The target is a PqqD family protein from the Bacteroidota/Chlorobiota group.

Target sequence: MDFLRRRKILKDKNYLDLTPVRKVEYEQEGNLVTLLIPKFTSAFAVKFIVPRMKSRYIKLKLDELGSASWLEIDDNTNVRELCNRLRNKLGDKIEPVEERLTRFLTRLYMEKIISFKEIEGEKL

Starting nanobody binder, numbered sequentially along its chain: ELQLVESGGGLVQAGGSLTVSCAASGSLSDALVMGWSRQAPGKERELVAEITQLGFTSYADTVKGRFTISRDNAKNTLYLQMNSLKPEDTAMYYCAAVTPSPGDRRLVEYWGQGTQVTVSG

All structures and changes in binding described here are computed, not measured.

What happens with L32D/S101D/R105T in the binder? L32 in CDR1 rests against target M110, while in CDR3, S101 grazes target R103 and R105 lies against target T102.

Prediction: A large loss, so the starting design remains the parent. No reliable pose emerges. Putting a charge beside target M110 may be costly, but the three effects cannot be separated.

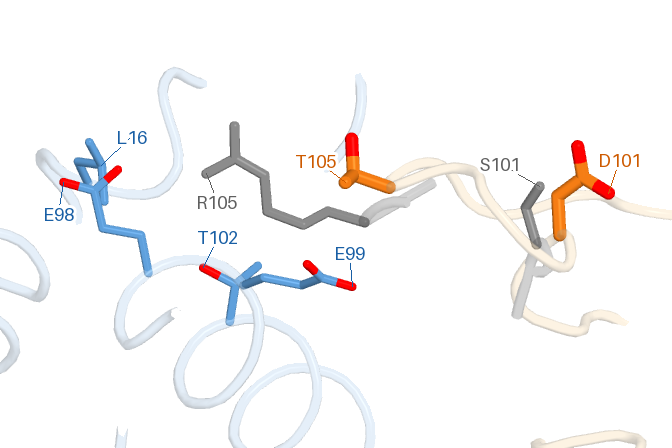
R105T and S101D on the parent's pose near target E98, E99 and T102, with old side chains gray, new ones orange and target residues blue. Throughout, dashed lines are the polar contacts of just the one model drawn; the description keeps to bonds found in a majority of the models.

How does A96Y fare? This small residue at the base of CDR3 only brushes target F3.

Prediction: The variant is expected to bind more weakly, and its placement is uncertain. There may be too little room here for a tyrosine ring.

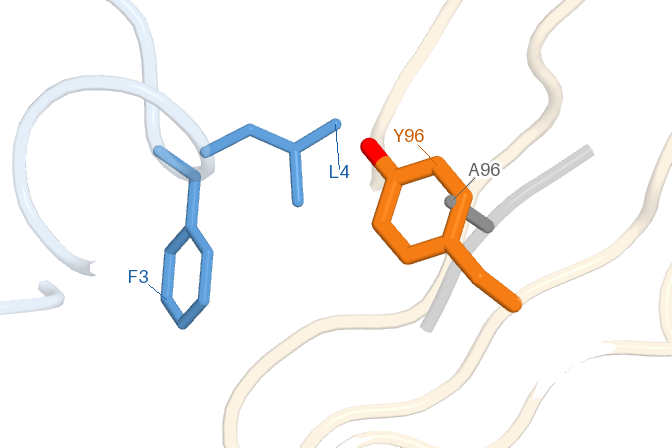
A96Y beside target F3 and L4.

What does L107F do? In CDR3, L107 nestles against target R7, T106 and M110, and its backbone hydrogen-bonds to that arginine.

Prediction: This replacement is predicted to impair binding, with no dependable pose. Both side chains are hydrophobic, so size and shape probably matter here too.

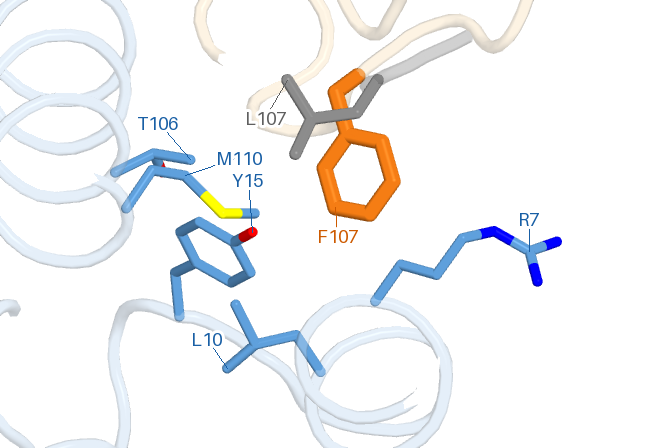
L107F among target R7, Y15, T106 and M110.

What comes of T52Y/S58Y/V98F? In CDR2, T52 hydrogen-bonds to target E111 and S58 to target K112. V98 in CDR3 sits against target F3 and R7.

Prediction: A large predicted loss leaves the new contacts unresolved. Three added rings may crowd the interface, though none can be blamed individually.

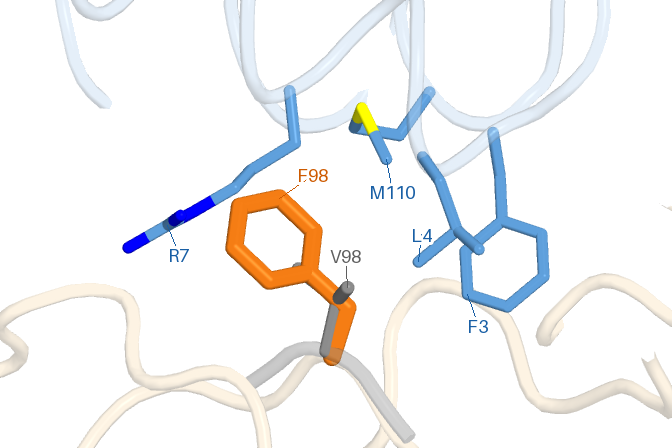
V98F on the parent's pose near target F3, R7 and M110.

What about V33L/P100Y? V33 in CDR1 touches target F3 and M110, while P100 in CDR3 has no lasting contact.

Prediction: The variant is predicted to bind far more tightly and becomes the parent. Y100 hydrogen-bonds to target T102 and lies along the target helix at T102, R103 and T106, while L33 touches only target F3. Binder P102 now meets target E99, and binder R105 reaches target L16 and forms a salt bridge with target E98. Binder L47 loses target D2 and F3, and binder E50 loses its salt bridge to target R6. Tyrosine's broad ring and hydroxyl plausibly outweigh these losses, although neither replacement is tested alone.

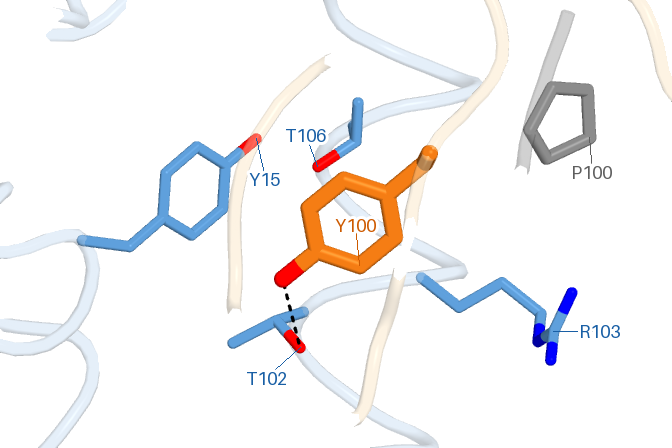
P100Y with target Y15, T102, R103 and T106.

How does L32R/L33V/G103R compare? In CDR1, L32 contacts target R107 and M110, and L33 contacts target F3. G103 in CDR3 skims target E99.

Prediction: A predicted gain makes this the new parent. R32 keeps both of leucine's partners, despite a like charge nearby on target R103. The restored V33 touches target F3 and M110, while the binder's own R103 finds no steady partner. Binder E50 regains its salt bridge, and binder L47 and V98 pick up target F3 and M110, respectively. A better fit around these two hydrophobic residues may explain the gain, but the credit cannot be divided.

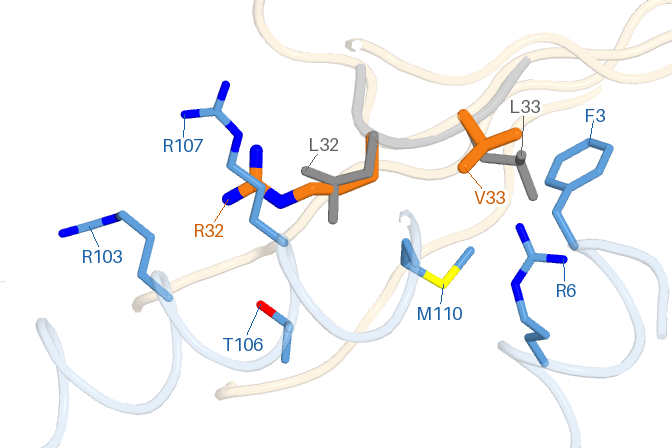
L32R and L33V near target F3, R103, R107 and M110.

What follows from E50Y/Y100T? E50 in CDR2 touches target F3, hydrogen-bonds to its backbone and pairs with target R6. Binder Y100 covers target T102, R103 and T106.

Prediction: Binding is predicted to be much weaker, and no trustworthy pose results. Tyrosine cannot supply glutamate's charge, nor threonine a broad ring, and either deficit could matter.

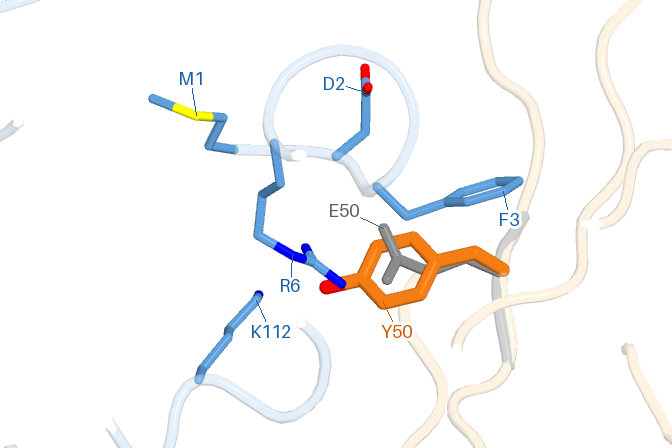
E50Y on the parent's pose near target F3 and R6.

What is the effect of G35L/T52E/L54V? G35 in CDR1 lightly touches target F3. T52 and the backbone of L54 in CDR2 hydrogen-bond to target E111, and the leucine also meets target L60.

Prediction: Together they are predicted to impair binding severely. The pose is uncertain, but binder E52 could repel target E111, and leucine may not fit where glycine sits.

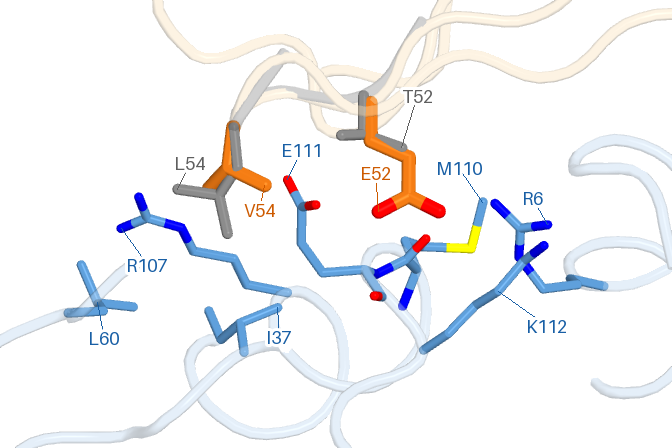
T52E and L54V on the parent's pose near target L60 and E111.

How does CDR3 respond to R105K/R106N? Binder R105 forms a salt bridge with target E98, and binder R106 just reaches target Y15.

Prediction: The computed loss is large, with no settled pose. Lysine keeps the charge but lacks arginine's reach and hydrogen-bonding pattern, while asparagine is shorter and neutral. Either difference may contribute.

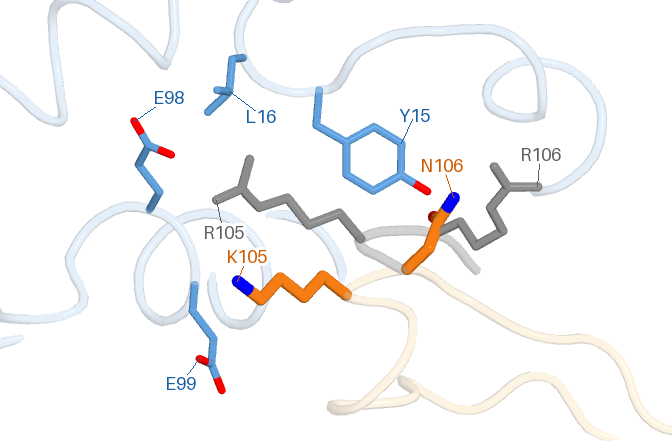
R105K and R106N on the parent's pose near target Y15 and E98.

What does F56Q/A96V/Y100T bring? F56 in CDR2 leans on target strand residues I37 and I58. Binder A96 grazes target F3 and L4, and binder Y100 hydrogen-bonds to target T102.

Prediction: The variant is predicted to bind far more weakly and cannot be placed reliably. Removing two aromatic rings probably sacrifices packing at two separate patches.

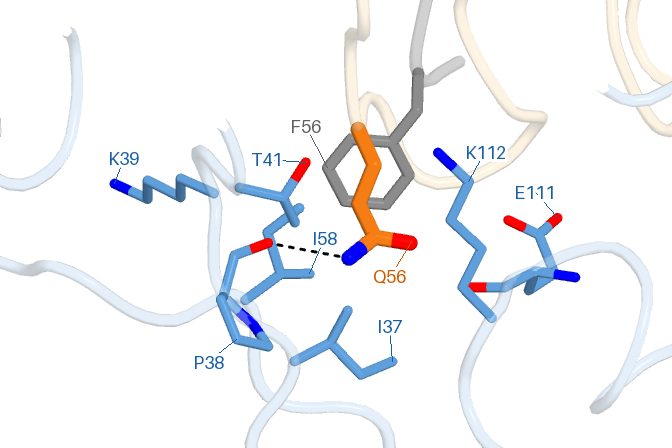
F56Q beside target I37, I58 and E111.

What happens with E50Q/T52K in CDR2? Binder E50 pairs with target R6, and binder T52 hydrogen-bonds to target E111.

Prediction: A large loss is predicted, without a clear pose. Lysine might seem a natural partner for target E111, but it may be too long for this spot, and glutamine gives up the charge needed for a salt bridge.

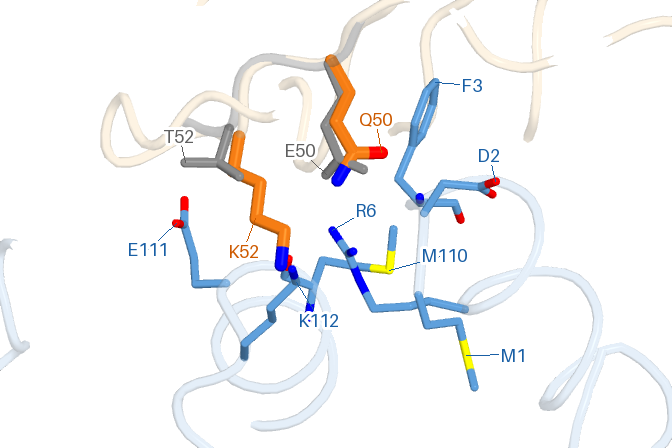
E50Q and T52K on the parent's pose near target F3, R6 and E111.

How does V98A/R105V/L107M fare in CDR3? V98 contacts target F3, R7 and M110, R105 pairs with target E98, and L107 rests on target T106 and M110.

Prediction: Modelled binding weakens sharply, and the contacts are unresolved. Reduced hydrophobic packing and a missing salt bridge are both plausible causes.

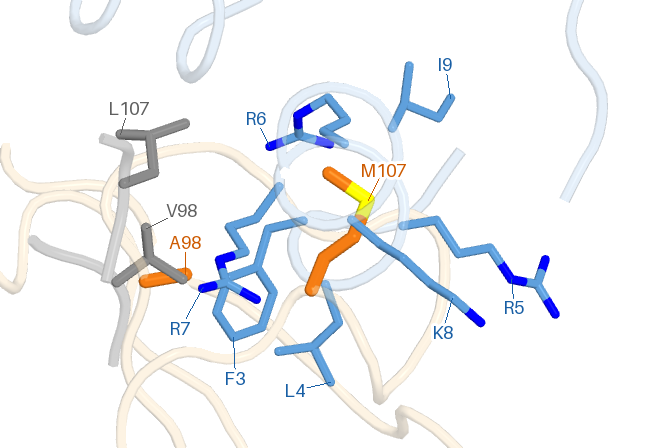
V98A and L107M on the parent's pose near target F3, L4 and R7.

What about A97L/R105E, also in CDR3? A97 makes glancing contact with target F3, while R105 pairs with target E98.

Prediction: This pair is predicted to impair binding greatly. No pose is reliable, but the charge reversal could repel target E98 and E99, and the larger leucine may disturb the base of the loop.

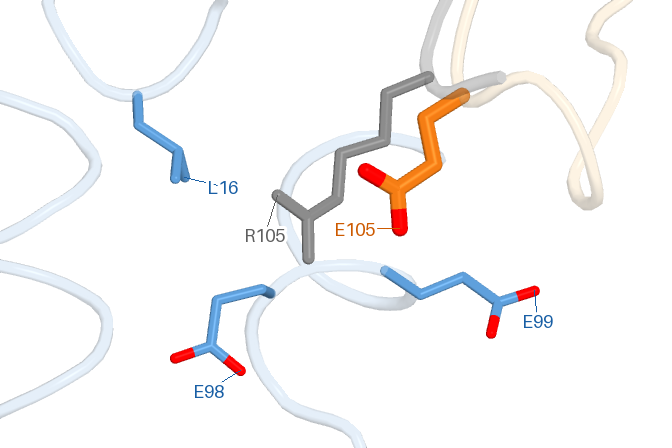
R105E near target L16, E98 and E99.

What comes of V33M/A96M/A97F? Binder V33 sits against target F3 and M110. Both CDR3 alanines brush target F3, and A96 also grazes target L4.

Prediction: A large predicted loss accompanies a shifted pose. M33 meets target Y109 and M110, M96 meets target F3, and F97 has no steady partner. Binder E50 leaves target F3 and pairs with target K112, while framework E44 and R45 approach like charges on target D2 and R7. The added bulk seems to push the binder into a poorer orientation.

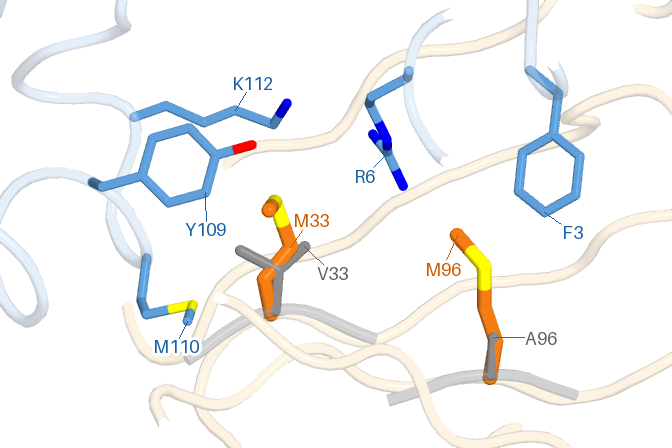
V33M and A96M near target F3, Y109 and M110, with the parent laid onto the new pose.

How does M34A/Y100N compare? M34 in CDR1 scarcely contacts target F3, whereas Y100 in CDR3 lies across target T102, R103 and T106.

Prediction: Much weaker binding is expected, with no convincing pose. Asparagine probably covers less of the helix, and trimming methionine may loosen the nanobody's own core.

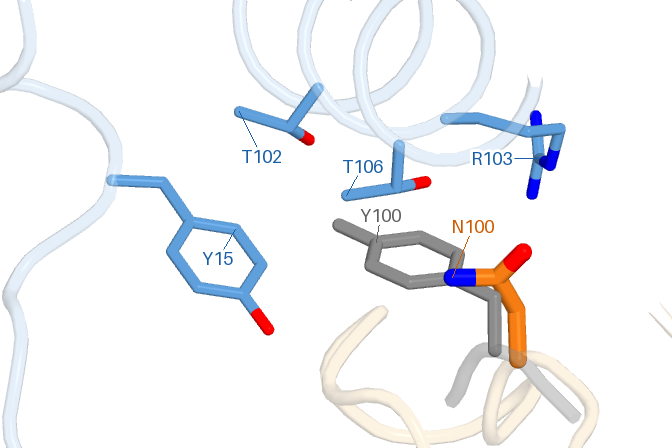
Y100N on the parent's pose near target T102, R103 and T106.

What does L54F do? This CDR2 leucine touches target L60 and E111, with a backbone hydrogen bond to the latter.

Prediction: The single replacement brings a large predicted loss. Its geometry is uncertain, but a rigid ring may keep the loop from seating against target E111.

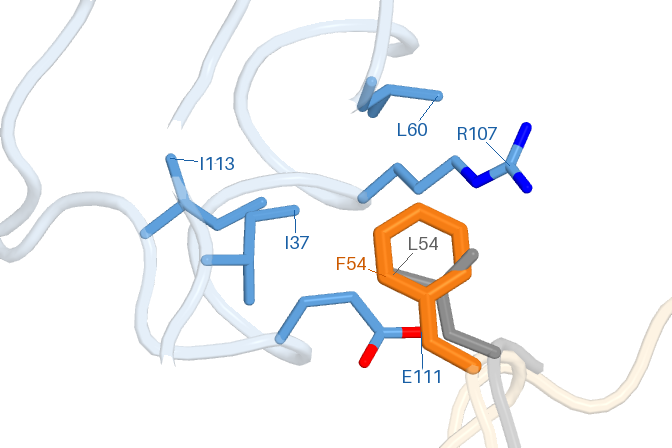
L54F among target I37, L60, E111 and I113.

What follows from V98W/Y100W in CDR3? V98 fits against target F3, R7 and M110, and Y100 lies along the target helix, hydrogen-bonding to target T102.

Prediction: The variant is predicted to bind far more weakly, and its pose is unresolved. Tryptophan may overfill valine's space, and at position 100 it lacks tyrosine's hydroxyl.

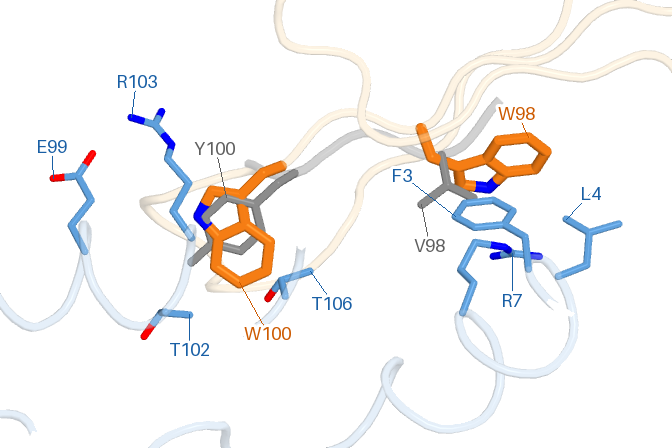
V98W and Y100W near target F3, R7, T102 and T106.

What is the effect of F56R? This CDR2 phenylalanine rests on target I37 and I58.

Prediction: The replacement is predicted to improve binding and is kept. R56 still contacts both isoleucines, adds hydrogen bonds to the backbone of target P38 and E111, and forms a salt bridge with that glutamate. Arginine's hydrocarbon stem apparently stands in for the ring while its charged tip reaches polar partners.

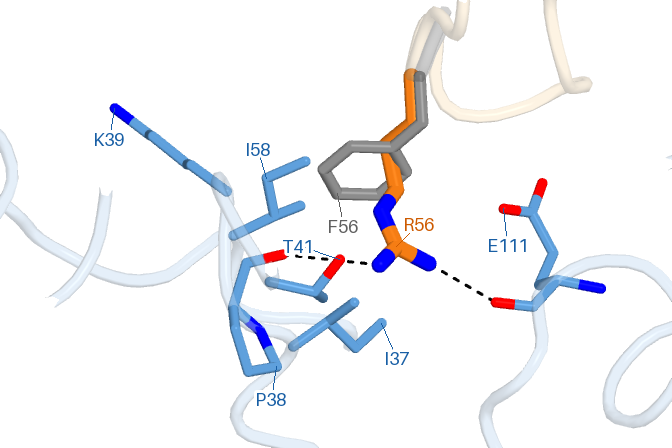
F56R with target I37, P38, I58 and E111.

The best design overall carries L32R/F56R/P100Y/G103R and is predicted to bind far more tightly than the start, with a confidently modelled interface.

Final sequence: ELQLVESGGGLVQAGGSLTVSCAASGSLSDARVMGWSRQAPGKERELVAEITQLGRTSYADTVKGRFTISRDNAKNTLYLQMNSLKPEDTAMYYCAAVTYSPRDRRLVEYWGQGTQVTVSG

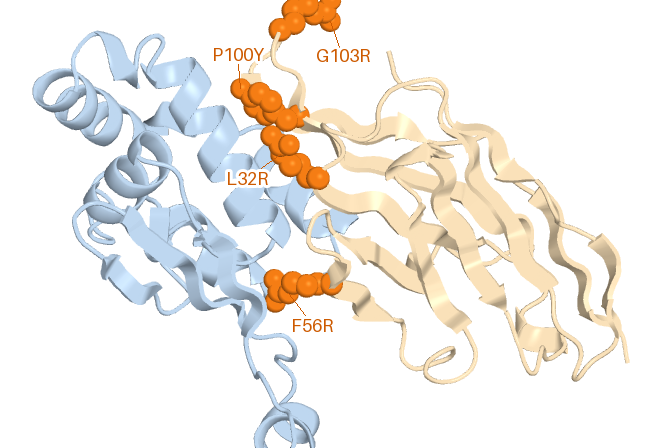
The final complex, with the target pale blue, the binder pale orange and side chains that differ from the start as orange spheres.

Against this target, the predictions favor modest hydrophobic side chains around target F3, L4 and M110, supplied by binder V33, L47, V98 and L107, with framework W111 also covering target L4. Beside that patch, they favor glutamate at binder position 50 to pair with target R6. Target E111 is held by a small hydrogen-bonding threonine at binder position 52, the backbone at 53 and 54, and arginine at 56, the only replacement with a predicted gain on its own. In CDR3, the favored designs have tyrosine at 100 against the target helix from T102 to T106, and arginine at 105 facing an acidic residue, target E99 in the final model and E98 earlier.

The predictions argue most directly against tyrosine at binder position 96 and phenylalanine at 54 or 107, each tested alone. Combined replacements also suggest avoiding extra bulk at 52, 97 and 98, acidic residues at 52 or 105, a neutral residue at 50 and small side chains at 100.